The target, a bacterial restriction endonuclease: MNLIKPNYNKGISYPVYSSQTKNKGLVGYYKDYLFENSITWTTDGANAGDVNYRLGKFYCTNVCGVLINQDGYCNICVAELINSVSKNYVSYVGNPKLMNGVMSEIKITFPSIQEQIKISNFLLKLDEKINFETKLLTQYENQKKYLLQNLFV

The starting design, a 77-residue minibinder: MIYDLSDPDGSDIELKTKDGSTFYLYVIPGKDGSPIYLLIDEDSDEPLEIEAATYKEALKAAVEYLKNNGKELEVEL

Structure prediction before any mutation:
């Protein structure tokens, strides 16, 4: 299958994430990176409290925060657990915010690291399948659109 | 460890043009702590880096760049 992958640049650019929910916050690419294999959250704005695991090297914008852990606690499982409760801690006094101090005090019970690995691997494979099926659907929708345009001219 | 990048003045801003294009002005932290300003076309992932000392200057430069390239804003900022 020949998939069109706009914005793919092997080896010379890294994703930039921000607060948008479209494409899970991917807004573009930059020639450099500052973070790797870490959890981001939106600190400011309408989507404050959105939490995502970011595999690989990346940057993020100044409406994001980053959780870094060397012991393996930055994984998809932990990111999804934090995301399940993070919105409850957003302050709505003025612009919505979930600041570093508040994020650091969120209490979550985590499964063992072994269970986190299992859950993370399952979620990763599920996300890969969703992404593949979404791209395939888009391809079929484009094909249908093209064929119909030639029938109704 | 927790790393909060929300310190710089400014935020993501949407710049809609009269021809229906949408641009965003983003801020990322430089490795020395200074801000880097990125103007990104919604339909492109390749950013334009704007050299400015402040967010206000970066926004002014972005608006001027868009005007000079035939992308007049729908609403004055």
């Amino acid at each position: 299958m020949n998939l069109i992958k706009p914005n793919y640049n092997k080896g010379i650019s890294y994703p930039v994430y921000s607060s948008q929910t479209k494409n899970k916050g991917l807004v573009g690419y930059y020639k450099d990176y500052l973070f790797e294999n870490s959890i981001t959250w939106t600190t400011d704005g309408a989507n404050a409290g959105d939490v995502n695991y970011r595999l690989g090297k990346f940057y993020c914008t100044n409406v994001c925060g980053v959780l870094i852990n060397q012991d393996g606690y930055c994984n998809i499982c932990v990111a999804e657990l934090i995301n399940s409760v993070s919105k409850n801690y957003v302050s709505y006094v003025g612009n919505p915010k979930l600041m570093n101090g508040v994020m650091s005090e969120i209490k979550i019970t985590f499964p063992s690291i072994q269970e986190q690995i299992k859950i993370s691997n399952f979620l990763l494979k599920l996300d890969e399948k969703i992404n593949f099926e979404t791209k395939l659907l888009t391809q079929y929708e484009n094909q249908k659109k093209y064929l119909l345009q030639n029938l109704f001219v | 460890m927790i790393y909060d990048l929300s310190d710089p003045d400014g935020s993501d801003i949407e710049l809609k043009t009269k021809d229906g294009s949408t641009f965003y002005l983003y801020v990322i932290p430089g490795k020395d702590g200074s801000p880097i300003y990125l103007l990104i076309d919604e339909d492109s992932d390749e950013p334009l880096e704007i050299e400015a000392a402040t967010y206000k200057e970066a926004l002014k430069a972005a608006v001027e760049y868009l005007k000079n390239n035939g992308k007049e804003l729908e609403v004055e900022l």

The site consists mostly of strands and loops. The binder's first strand pairs with target V66 and I68, its third crosses target Y59, T61 and N62, and its fourth and fifth cover target V27 to Y30. Structures and binding outcomes alike are computer predictions here, not measurements. Residues are the binder's unless introduced as the target's.

## Mutant 1

The replacements are D4→Y, L5→Y, S6→N and P29→I. D4 touches target N100, L5 target F35 and C60, and P29 target L34 and Y59. S6 only grazes the site.

Predicted affinity seems about the same, so the start remains the working design. Y4 reaches target F35 as Y5 lets go, perhaps compensating, while I29 keeps only a backbone hydrogen bond.

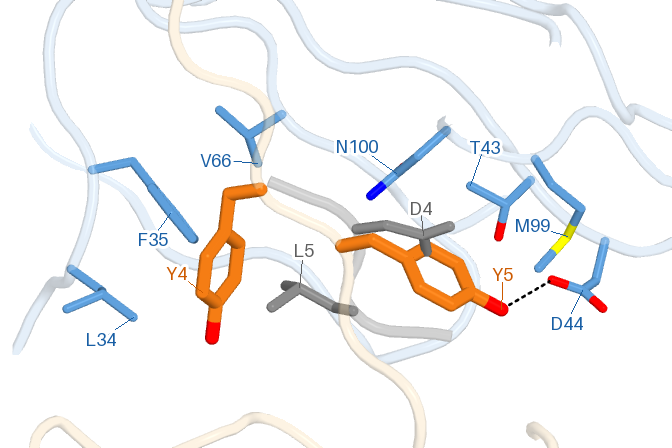
D4→Y and L5→Y near target F35 and N100, with old side chains gray, new ones orange and target residues blue. In every panel, a dashed line is a polar contact in that particular model; the text follows the consensus of the predictions, so the two can differ.

## Mutant 2

L5→F, P8→L and D12→E alter loop positions. L5 rests against target F35 and C60, P8 skims target N62, and D12 hydrogen-bonds to target S18 and S19.

These make the binder bind better in the model, and all three carry forward. F5 and L8 both meet target N62, while the longer E12 keeps both serines and reaches target V63. Fuller packing probably helps.

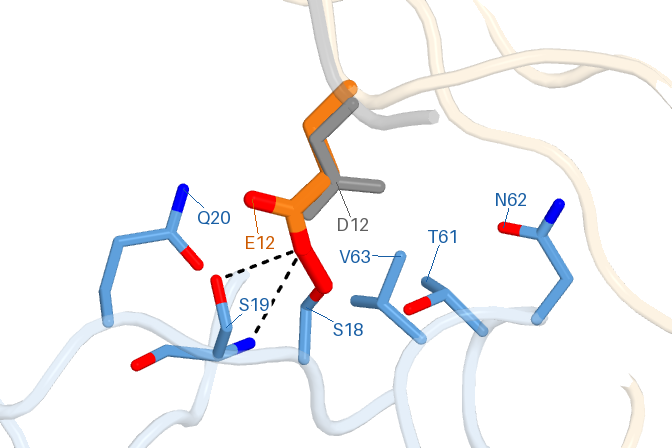
D12→E beside target S18, S19 and V63.

## Mutant 3

Next come Y3→I, F5→Y, I28→F and E51→T. Y3 touches target I68, F5 target F35, and I28 target Y30 and Y59. E51 forms a salt bridge with target K5.

The computed binding verdict: worsened. F28 adds target V16, but the packing at position 3 and the salt bridge disappear, which may outweigh that gain.

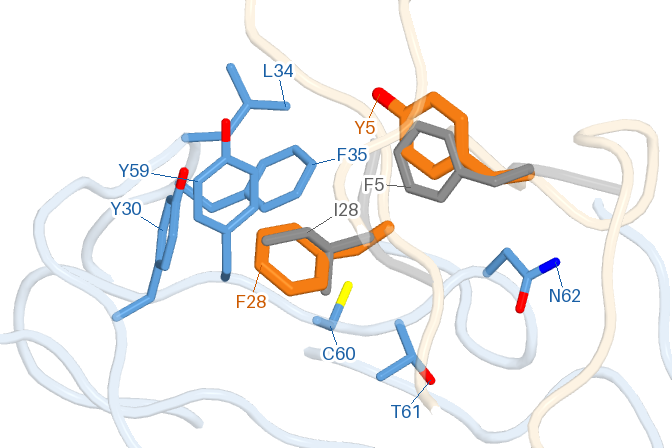
I28→F and F5→Y among target Y30, F35 and Y59.

## Mutant 4

Consider E12→S, V27→D, G30→D and E51→F. E12 holds target S18 and S19, V27 pairs with target N62, G30 brushes target Y59, and E51 meets target L3 and K5.

I'd call this a heavy loser for predicted binding. No reliable bound structure emerges, so contacts cannot identify the cause.

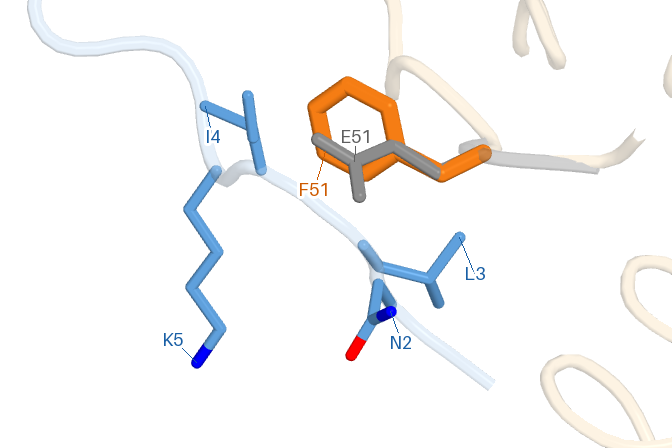
E51→F near target L3 and K5.

## Mutant 5

This mutant combines G10→Y, E12→D, K31→P and Y65→F. G10 bonds to target N62, E12 to target S18 and S19, and K31 to target D32, while Y65 touches target I4.

Modelled affinity appears far lower, with no dependable placement. Losing glycine's flexibility and adding proline's rigidity may distort the loops.

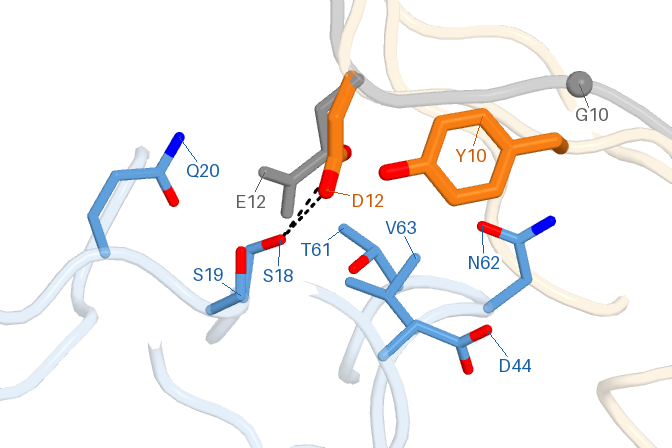
E12→D and G10→Y near target S18, S19 and N62.

## Mutant 6

I36→R and E46→D change peripheral residues: I36 grazes target Y30 and Y59, and E46 has no lasting contact.

The pair makes the binder bind much as before in the model, and is not kept. R36 hydrogen-bonds to target Y30 but approaches the positive target K31, effects that may cancel.

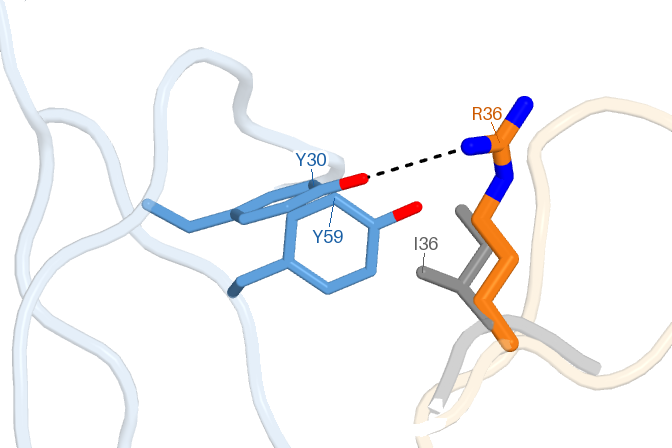
I36→R beside target Y30 and Y59.

## Mutant 7

Take I28→V, K31→E, I40→A and E49→P. I28 and E49 contact target Y30, K31 pairs with target D32, and I40 covers target V27.

The predicted verdict: greatly worsened, with no trustworthy complex. Charge repulsion, reduced packing and a strand-disrupting proline are all plausible causes.

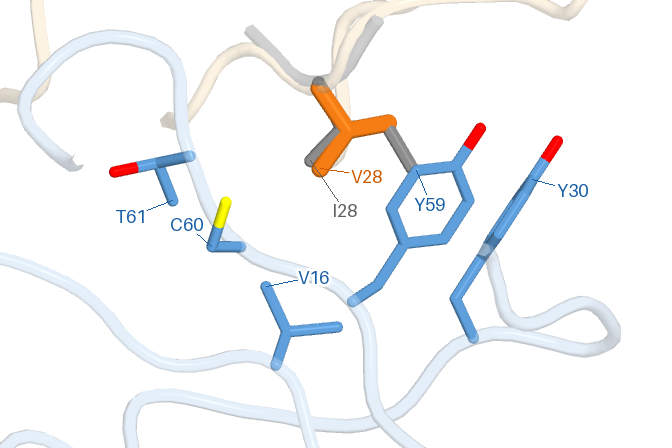
I28→V among target Y30, Y59 and T61.

## Mutant 8

The replacements are E12→A, Y24→F, Y26→F and L38→K. E12 hydrogen-bonds to target S18 and S19, and Y26 to target Q20, which Y24 skims. L38 lies against target Y30.

I'd call this a major loss for computed binding, and the binder's placement is uncertain. Removing hydrogen-bonding groups while charging a hydrophobic contact could explain it.

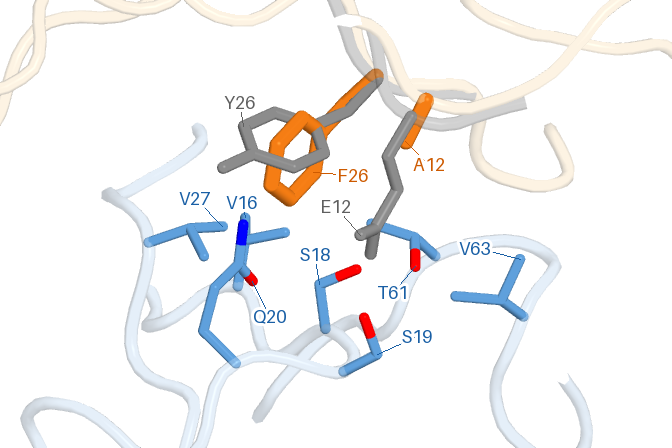
Y26→F and E12→A, laid onto the earlier design's pose, near target S18, S19 and Q20.

## Mutant 9

Y3→F and F5→L change side chains lying against target I68 and F35, respectively.

Predicted affinity seems lower than the working design's. Yet F3 adds target F35 and L5 regains a backbone bond to target C64, so the contacts leave the decline unexplained.

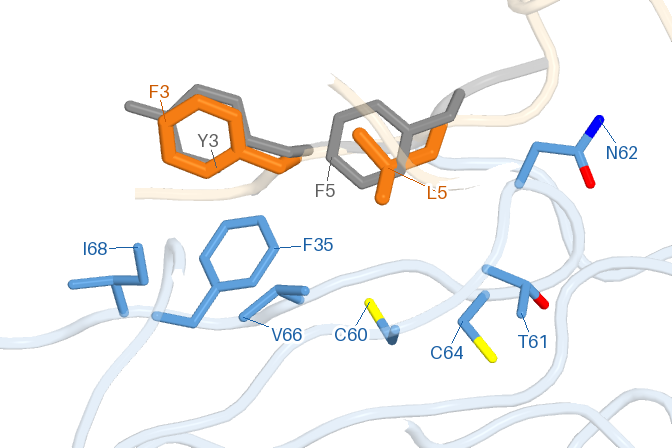
F5→L and Y3→F near target F35, C64 and I68.

## Mutant 10

Now come L8→N and Y26→L. L8 holds target N62, while Y26 spans target S18, V27 and T61 and hydrogen-bonds to target Q20.

These make the binder bind worse in the model. N8 nearly loses contact, and L26 gives up target S18 and Q20. Either loss could be responsible.

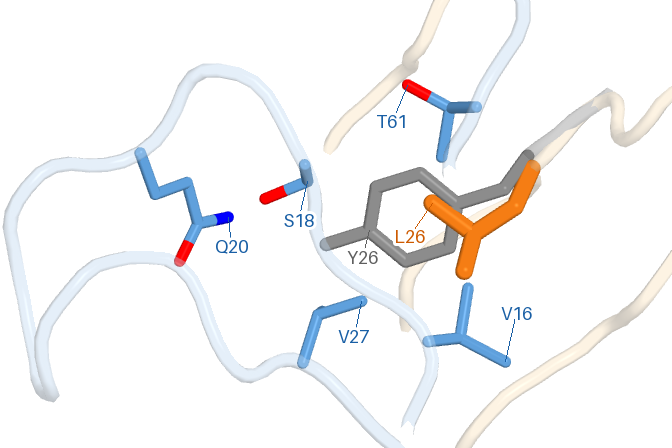
Y26→L among target S18, Q20, V27 and T61.

## Mutant 11

P47→A and L48→Q sit in the fifth strand, where P47 touches target N7 and Y29, and L48 target I4 and P6.

The computed verdict: improved, and both join the working design. Several contacts with the target's N-terminal segment vanish, but A47 pairs with the backbone of target Y29. Alanine supplies the amide hydrogen that proline lacks, which may favor strand pairing.

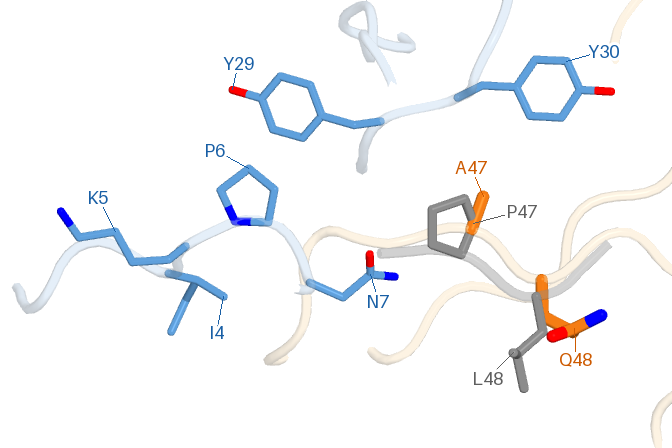
P47→A and L48→Q near target I4, P6, N7 and Y29.

## Mutant 12

Consider M1→Q, I2→N, I13→Q and D45→M. M1 pairs with target I68, and D45 with target Y29. I2 nestles among target W41, L67, N100 and S104, while I13 has no regular partner.

I'd call this a winner for predicted binding, and all four carry forward. Both backbone pairings survive, N2 hydrogen-bonds to target N100 and S104, and M45 stretches along target L26 to Y29. Better polar matching, broader packing or both may account for it.

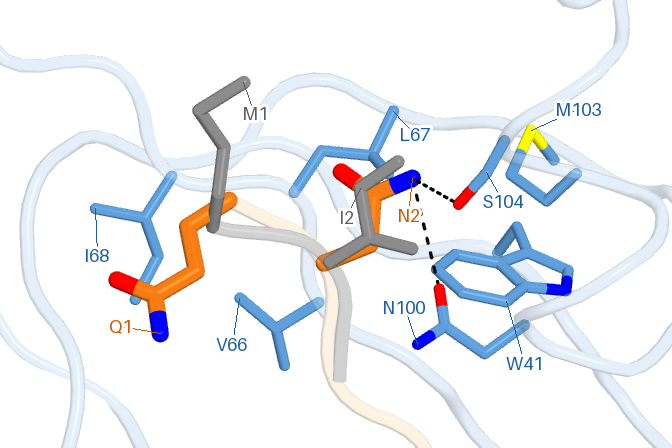
I2→N and M1→Q near target I68, N100 and S104.

## Mutant 13

P29→F and Y65→W enlarge two side chains. P29 touches target L34 and Y59, and Y65 target I4.

Computed affinity appears lower. F29 shifts its packing to target N62 and W65 loses contact, suggesting that the larger rings fit poorly.

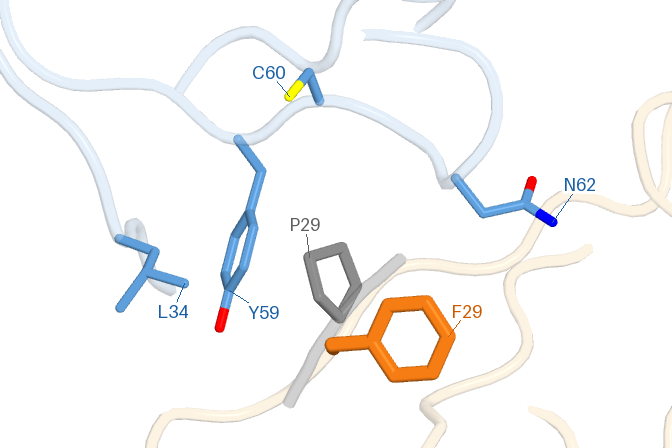
P29→F near target L34, Y59 and N62.

## Mutant 14

Take F5→L, V27→S, K31→Y and Y65→K. F5 touches target F35, V27 target N62, K31 target D32, and Y65 target I4.

The set is expected to make the binder bind worse. L5, S27 and K65 each shed packing, and Y31 trades a salt bridge for hydrogen bonds and contact with target L34. The lost packing may dominate.

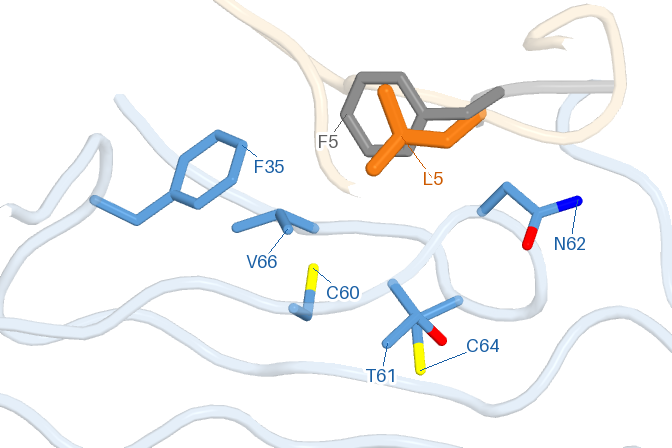
F5→L near target F35, N62 and C64.

## Mutant 15

This mutant carries S6→I, Y26→S, P29→M and E51→M. S6 skims target M99, Y26 spans target S18, Q20, V27 and T61, P29 meets target L34 and Y59, and E51 pairs with target K5.

The modelled verdict: worsened. The binder shifts, with I6 pairing with target V66 and Q1 leaving target I68. S26 retains only target T61, and the salt bridge at position 51 goes, so several causes are possible.

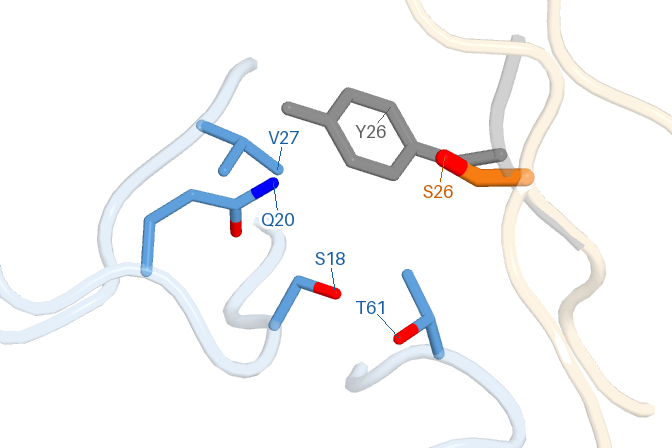
Y26→S among target S18, Q20, V27 and T61.

## Mutant 16

Next are Y3→N, D4→T, L8→I and I36→K. Y3 touches target I68, D4 target M99 and N100, and L8 target N62, while I36 brushes target Y30.

I'd call this a loser for predicted binding. N3 no longer covers target I68, and E12 loses hydrogen bonds to the target serines. These changes may matter more than I8, which keeps leucine's contacts.

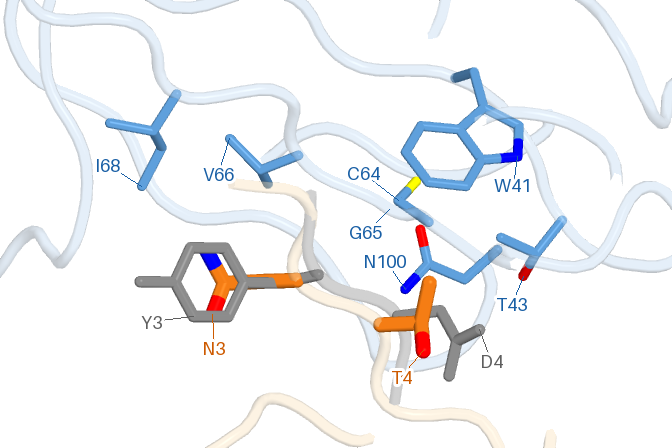
D4→T and Y3→N near target W41, I68 and N100.

## Mutant 17

Here D4→T accompanies V27→A. D4 bonds to the backbone of target N100, and V27 both pairs with and rests against target N62.

Predicted affinity seems about unchanged, and the working design stays. T4 contacts target W41 and N100, and A27 keeps the backbone bond, suggesting that neither original side chain is essential.

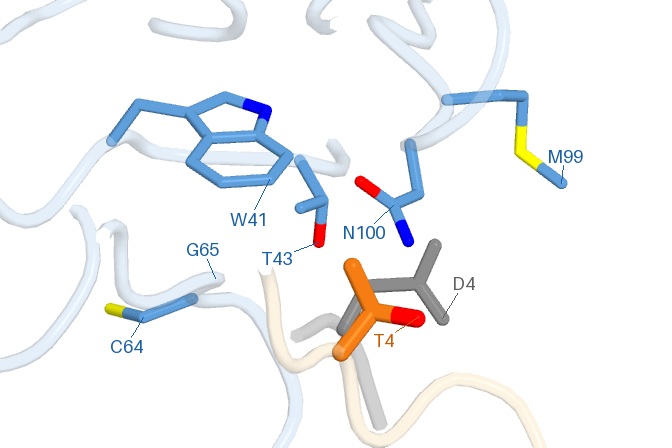
D4→T near target W41, M99 and N100.

## Mutant 18

The replacements are Y26→V, I28→V, P29→H and I40→K. Y26 and I28 share target T61, P29 touches target L34 and Y59, and I40 covers target V27 and G28.

They make the binder bind far worse in the model, leaving no credible arrangement. Disrupting so much neighboring packing at once is a likely reason.

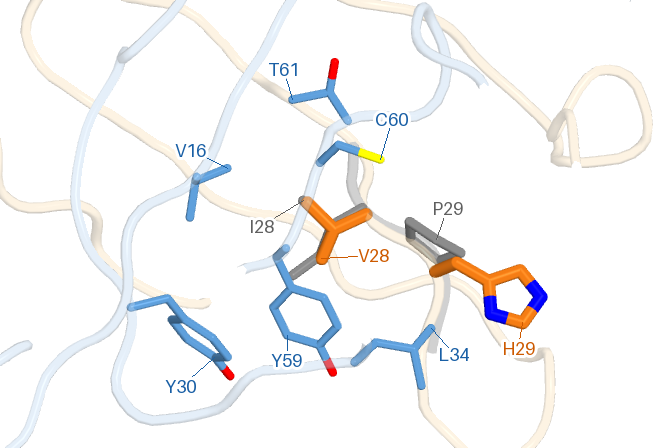
I28→V and P29→H near target Y30, L34 and Y59.

## Mutant 19

F5→L and E12→D restore two starting residues. F5 touches target F35 and N62, and E12 reaches target S18, S19 and V63.

The predicted verdict: worsened. L5 keeps only target N62 and D12 only target S18, suggesting that reach matters at one or both positions.

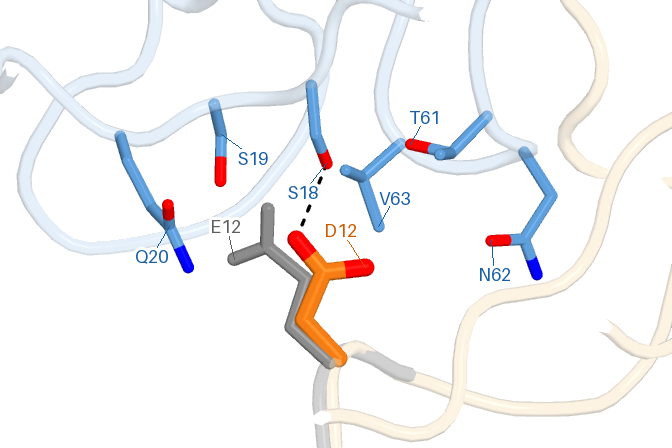
E12→D beside target S18, S19 and V63.

## What the target wants

The best design is mutant 12, predicted to bind far better than the start. It carries M1→Q, I2→N, L5→F, P8→L, D12→E, I13→Q, D45→M, P47→A and L48→Q.

Its sequence: QNYDFSDLDGSEQELKTKDGSTFYLYVIPGKDGSPIYLLIDEDSMEAQEIEAATYKEALKAAVEYLKNNGKELEVEL

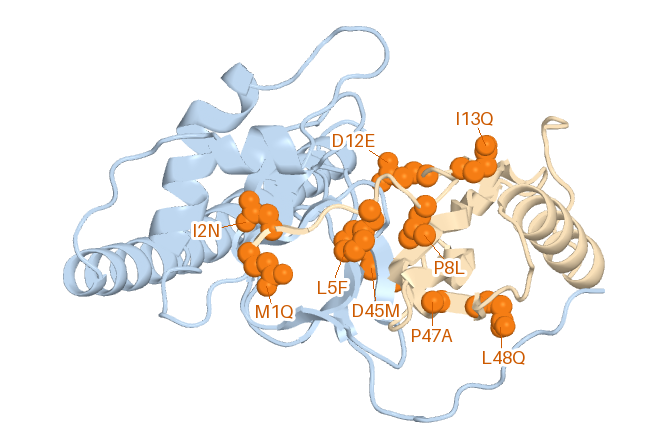
The final complex, with the target pale blue, the binder pale orange and side chains that differ from the start as orange spheres.

The predictions favor a binder anchored by backbone pairing: positions 1 and 3 with target I68 and V66, position 27 with target N62, and position 45 with target Y29. Around that frame they favor aromatic Y3 and F5, hydrophobic L8 and M45, and alanine over proline at 47. Polar patches suit polar partners, with N2 meeting target N100 and S104, and E12 reaching target S18 and S19. Y26, I28 and I40 supply central packing, flanked by salt bridges from K31 to target D32 and from E49 and E51 to target K5.

The predictions disfavor combinations that replace Y26, shorten E12, return F5 to leucine, or put charge at 38 or 40. Positions 4 and 36 appear more tolerant. Because every mutant changes several residues, each single-position preference remains an inference.